A phenylalanine on a helix of the YfcL protein from Moritella marks the middle of this target site, flanked by histidines, aliphatic side chains and acidic residues. The binder is a nanobody. All structures and binding effects here come from computation rather than measurement, and may be mistaken.

Target sequence: MSKATYQSKLMEKLDGFVEQGTSDQLFAAEYLHSHVIFATAKCENIGKIYPHDIKFQVVHSLRDALVANELTPRKQELVLSMWDAINNH

Starting nanobody: EVQLVESGGGLVQPGRSLTLSCAASGFDLSAFLMGWYRQAPGKQRELVAAILSGNTIYADSVKGRFTISRDNAKNSIYLQMNSLRPEDTALYYCARAGLIRGSGDYLYWGQGTQVTVSS

In silico complex, binder last:
Amino acid sequence: MSKATYQSKLMEKLDGFVEQGTSDQLFAAEYLHSHVIFATAKCENIGKIYPHDIKFQVVHSLRDALVANELTPRKQELVLSMWDAINNH
Amino acid sequence: EVQLVESGGGLVQPGRSLTLSCAASGFDLSAFLMGWYRQAPGKQRELVAAILSGNTIYADSVKGRFTISRDNAKNSIYLQMNSLRPEDTALYYCARAGLIRGSGDYLYWGQGTQVTVSS
């Protein structure tokens, strides 16, 4: 599976929350969208082409955001739960 | 509504500097990926620099010369461009990551500001 195909699958799943999600789910989907786009751009910039590279970068940037206290504990749970759902299926 | 307004472009000689600004409204830019893209005539739009949660990335062609920064109090990002070269000539766009229903376009764009580097 290519890097582009993995990114596209993630975006498709996130886009579903725009159509049918609560405002909390929309927030989490847009938040994750930023991290996926950043991770993909970073992987392209350093020549990493596999889906696991993108996954690793997303996890890394989410961890940085958590350490920086960007989100309330409730929003953190929403974001991490959504990441698990879209990434593992 | 999401709005991005770029400014600071102009005509400059090679080796000189410019600072581009992007003022955001309708959202808090600190929670989103923000970036600078550029498009030269006849070329595809390309990423120049991006910032998310204190982390930055740069295109290889601008590393060491350009610096992206963020001012949360002014809800703005900046691009400091030093040691400008003719190949930096392009229309520079501010962008934010977002989901746009039904479009397949996952970025919000400003209108762009022109940078021309000419001897």

Numbering runs sequentially along each chain, not by an antibody scheme. At the start, binder Leu33 in CDR1 and Leu52, Asn55 and Ile57 in CDR2 surround that phenylalanine, target Phe38. In CDR3, Leu99 lies against target Leu14, Val18, Ala29, Glu30 and His33. Every swap is in the binder, and each mutant is built on and compared with the incumbent, the best design so far.

## Position 58

Y58F is predicted to be tolerated. With or without its hydroxyl, this CDR2 ring only grazes target Asn45, so the hydroxyl seems to contribute little. A tie leaves the incumbent in place.

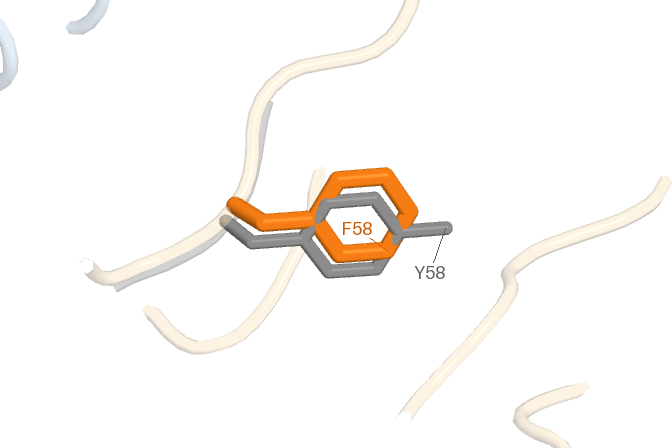
Y58F, with the old side chain gray and the new one orange; target residues, blue in other close-ups, are too distant to appear. Each close-up shows one of several predicted models, with close polar atoms joined by dashes; the discussion ignores those that don't recur across predictions.

## Positions 32 and 52

F32I+L52W sharply reduces predicted binding. In the incumbent, Phe32 rests on target Glu30, and Leu52 on target Ser34, His35 and Phe38. The mutant has no reliable bound model. Tryptophan may be too bulky against the helix, but neither swap is isolated.

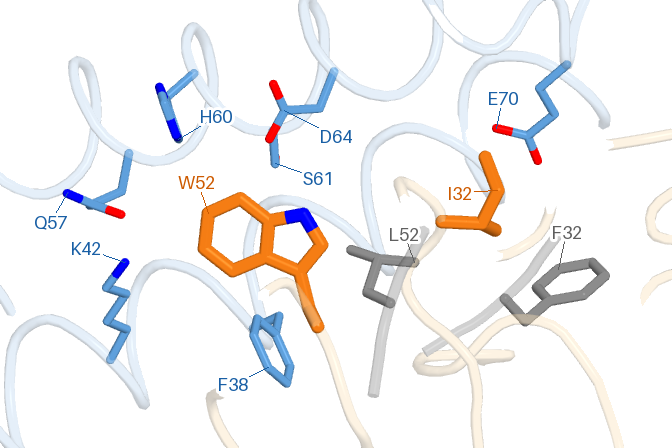
F32I+L52W, with target residues including Phe38, Lys42, Asp64 and Glu70.

## Positions 52 and 57

L52F+I57R is predicted to be damaging. Both original side chains meet target Phe38, and Ile57 also reaches target Ala41 and Lys42. The mutant cannot be placed with confidence. Crowding by the new ring or repulsion between arginine and target Lys42 could be responsible.

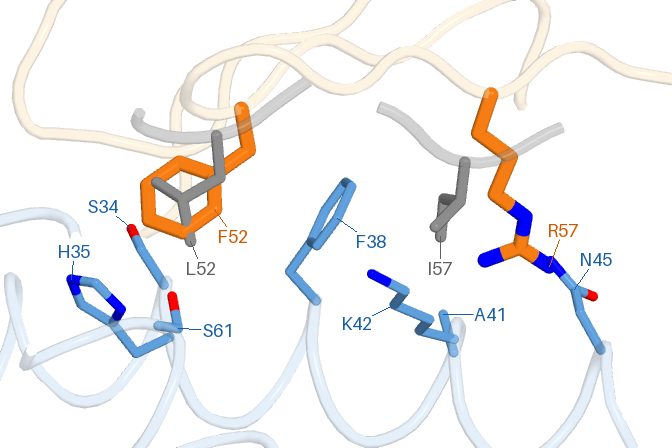
L52F+I57R beside target His35, Phe38, Ala41 and Lys42.

## Position 98

With G98S, predicted binding is unchanged. Gly98 in CDR3 makes a backbone hydrogen bond to target His33, whereas serine only brushes that residue and Glu30. Binder Arg101 also leaves target Val18. Neither lost contact appears essential.

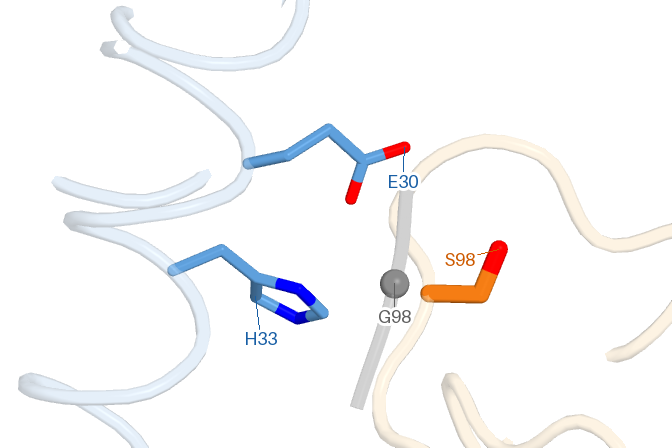
G98S near target Glu30 and His33.

## Positions 52 and 53

L52R+S53Y is predicted to be severely damaging. It alters both the leucine beside target Phe38 and the serine that hydrogen-bonds to target Glu70, and no dependable complex emerges. Burying a charge where leucine sat is plausibly costly, though this pair alone cannot assign blame.

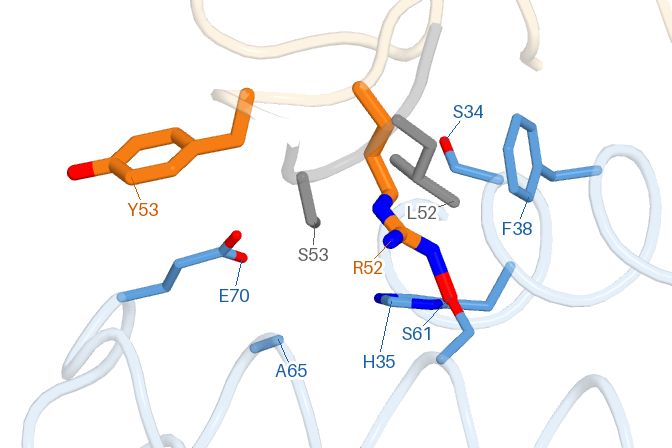
L52R+S53Y with target Ser34, His35, Phe38 and Glu70.

## Positions 32 and 102

F32V+G102K leaves predicted binding about the same. Valine gives up the ring's contact with target Glu30 and just reaches target Ser34, while binder Arg101 loses target Val18. Position 102 in CDR3 has no lasting partner as glycine or lysine, which may explain why it accepts a charge.

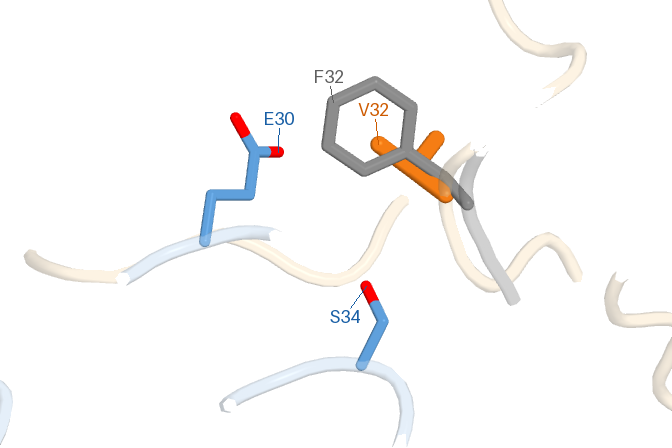
F32V near target Glu30 and Ser34.

## Position 32

F32S is tolerated in the prediction. Serine keeps no steady hold on the target. The backbone hydrogen bonds from binder Leu33 and Gly98 also disappear, as does the contact of Leu99 with target Leu14. The ring seems dispensable, although the contacts do not explain why these losses cost so little.

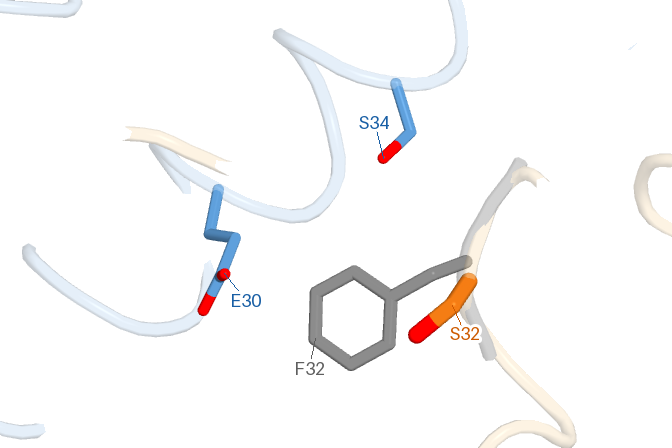
F32S with target Glu30 and Ser34.

## Positions 33 and 52

Predicted binding holds steady with L33A+L52I. Alanine keeps the backbone bond to target Ser34 but no longer reaches target Ile37 or Phe38. Binder Ala97 and Ala50, respectively, pick up those residues, perhaps compensating. Ile52 retains leucine's partners, suggesting that a similar aliphatic shape serves there.

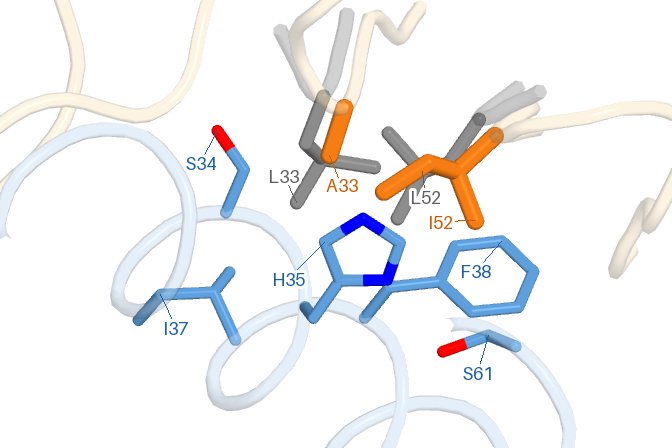
L33A+L52I against target Ser34, His35, Ile37 and Phe38.

## Position 98 again

G98K is predicted to be advantageous, and this mutant becomes the incumbent. Like serine, lysine loses the backbone bond to target His33 and only skims it and Glu30, so direct contacts do not explain the gain. Longer-range attraction to the acidic Glu30 is one possibility.

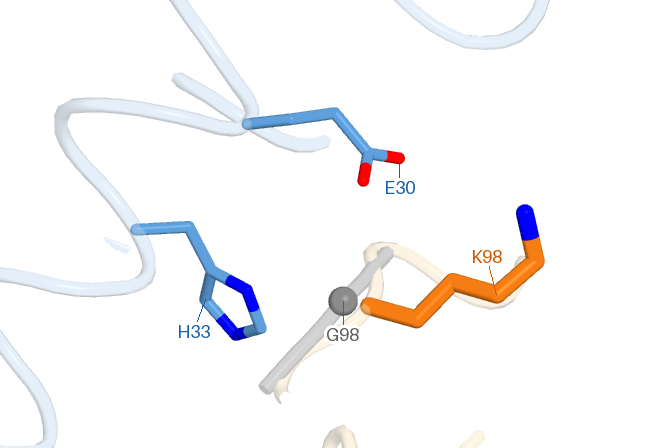
G98K beside target Glu30 and His33.

## Positions 50 and 52

A50D+L52N greatly reduces predicted binding. In CDR2, Ala50 lightly touches target Phe38 and Leu52 sits against it, but their replacements yield no trustworthy model of the complex. An aromatic face probably offers aspartate and asparagine little in return for the water they must shed.

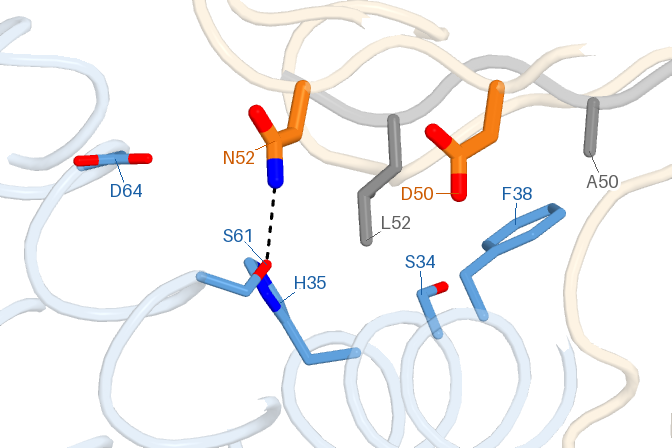
A50D+L52N with target Ser34, His35 and Phe38.

## Position 55

N55Q is predicted to be tolerated, without displacing the incumbent. The longer amide stays on target Phe38 and adds a hydrogen bond to target Lys42. Such bonds compete with water, which may be why this one brings no clear benefit.

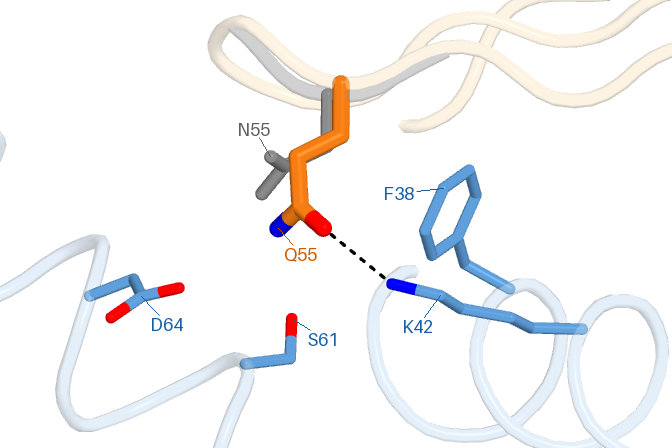
N55Q among target Phe38, Lys42, Ser61 and Asp64.

## Position 99

Predicted binding falls steeply with L99G. Leucine nestles among target Leu14, Val18, Ala29, Glu30 and His33, with a backbone bond to Glu30, while glycine makes only glancing contacts. Binder Lys98 gains a backbone bond to target His33, and Arg101 leaves target Glu19. An emptied hydrophobic pocket is the likely cause, perhaps compounded by a looser loop.

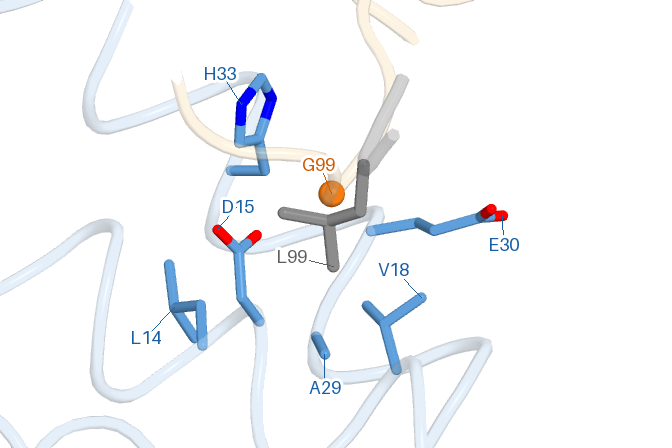
L99G amid target Leu14, Val18, Ala29, Glu30 and His33.

## Positions 97 and 107

A97P+L107F improves predicted binding, and both CDR3 swaps join G98K in the incumbent. Where alanine met target Ser34, proline meets the nonpolar Ile37. Position 107 has no stable target contact before or after.

Nearby, binder Gly102 gains a backbone bond to target Asp15, while Leu99 loses its bond to target Glu30, and Arg101 and Tyr106 release target Glu19 and Met11. Proline may stiffen the loop in a useful shape, but its effect cannot be separated from that of Phe107.

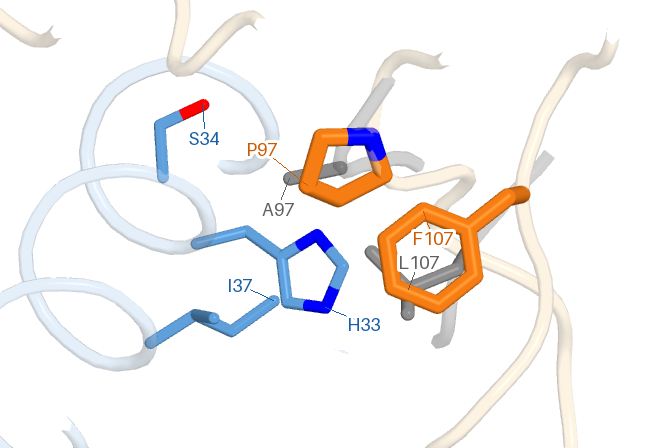
A97P+L107F with target His33, Ser34 and Ile37.

## Position 53

S53Y alone leaves predicted binding unchanged and is not kept. Tyrosine trades serine's hydrogen bond to target Glu70 for one to target Tyr31, and lies against Tyr31, His35, Ala65 and Glu70. The broader contact earns nothing evident. Its tolerance does point toward L52R as the problem in the earlier pair, although the incumbent has since changed.

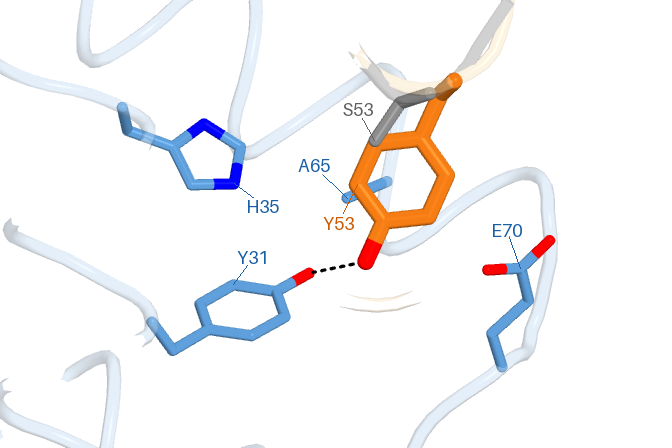
S53Y among target Tyr31, His35, Ala65 and Glu70.

## Position 97

P97L is predicted to be highly damaging. Proline rests on target Ile37, whereas the leucine mutant finds no convincing placement. Hydrophobicity alone seems insufficient here, and the position probably needs a compact residue such as proline or alanine.

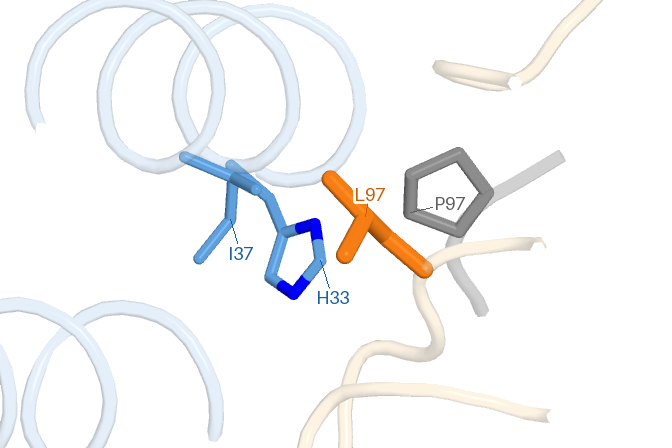
P97L near target His33 and Ile37.

## Positions 32 and 96

For F32R+R96N, predicted binding is much reduced. Arg32 forms a salt bridge with target Glu30, but the one from Arg96 in CDR3 is lost, and asparagine finds no steady partner. The nanobody shifts: Ile100 moves onto target Ile37, Phe38 and Ala41, Pro97 leaves Ile37, and Leu99 leaves target Leu14 and Val18. Arg96 may help position CDR3, though it is never changed alone.

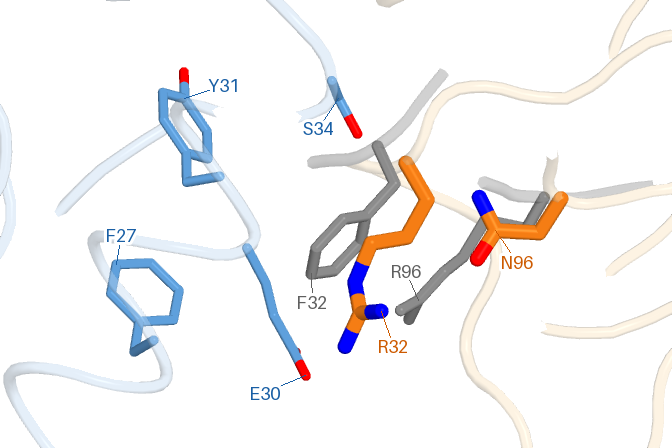
F32R+R96N with target Phe27, Glu30, Tyr31 and Ser34.

## Positions 53 and 99

S53G+L99A reduces predicted binding. Glycine drops the hydrogen bond to target Glu70, and alanine keeps only target Glu30 among leucine's partners, while binder Lys98 gains a backbone bond to target His33. Given L99G, an underfilled pocket is the likelier cause, but S53G may contribute.

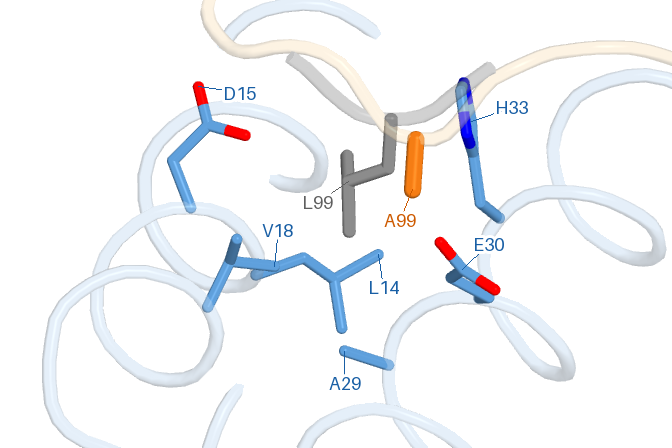
L99A amid target Leu14, Val18, Ala29, Glu30 and His33.

## Positions 32 and 97

F32R+P97M is predicted to be strongly damaging. Arg32 again pairs with target Glu30, methionine touches target His33 as well as Ile37, and binder Arg101 gains target Val18 and Glu19. However, binder Leu33 loses its backbone bond to target Ser34, and Leu99 loses target Ala29. As suggested by P97L, a larger residue may disturb the fit, though Arg32 could share the blame.

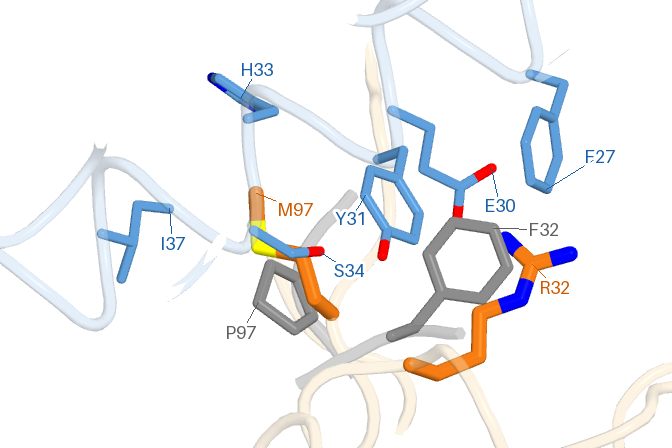
F32R+P97M beside target Glu30, His33, Ser34 and Ile37.

## Position 31

A31I improves predicted binding and is carried forward. Alanine in CDR1 contacts only target Tyr31, while isoleucine also reaches target Phe27 and Glu70. Binder Tyr58 adds a backbone bond to target Asn45. The larger branched side chain probably helps by covering aromatic surface that alanine leaves open.

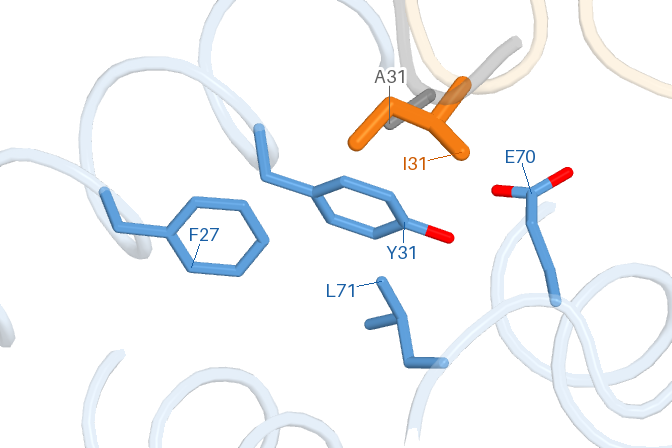
A31I among target Phe27, Tyr31, Glu70 and Leu71.

## What this target wants

The best design carries A31I+A97P+G98K+L107F. Its predicted binding is greatly improved over the start, and its interface is modelled with confidence.

Final nanobody: EVQLVESGGGLVQPGRSLTLSCAASGFDLSIFLMGWYRQAPGKQRELVAAILSGNTIYADSVKGRFTISRDNAKNSIYLQMNSLRPEDTALYYCARPKLIRGSGDYFYWGQGTQVTVSS

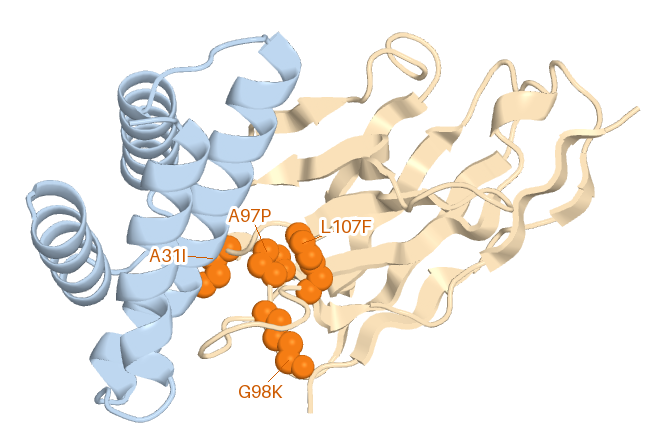
The final complex, with the target pale blue, the binder pale orange and side chains that differ from the start as orange spheres.

The predictions favor nonpolar side chains of well-matched size. In CDR3, that means leucine at 99 for the pocket around target Leu14, Val18 and Ala29, and a compact residue at 97 against target Ile37, with proline favored in company with Phe107. Lysine is preferred at 98, near target Glu30, and Arg96 is worth retaining. Around target Phe38, the predictions favor leucine or isoleucine at binder position 52 and keeping Ile57. Isoleucine at binder position 31 suits target Phe27 and Tyr31.

Binder positions 53, 55 and 58 allow some variation, and 32 accepts valine or serine. The predictions argue against shrinking Leu99 or lengthening residue 97 and, on the evidence of paired swaps, against bulky, polar or charged residues at 52 and arginine at 32. An added hydrogen bond or salt bridge does not by itself promise better predicted binding, especially when the nonpolar fit is disturbed.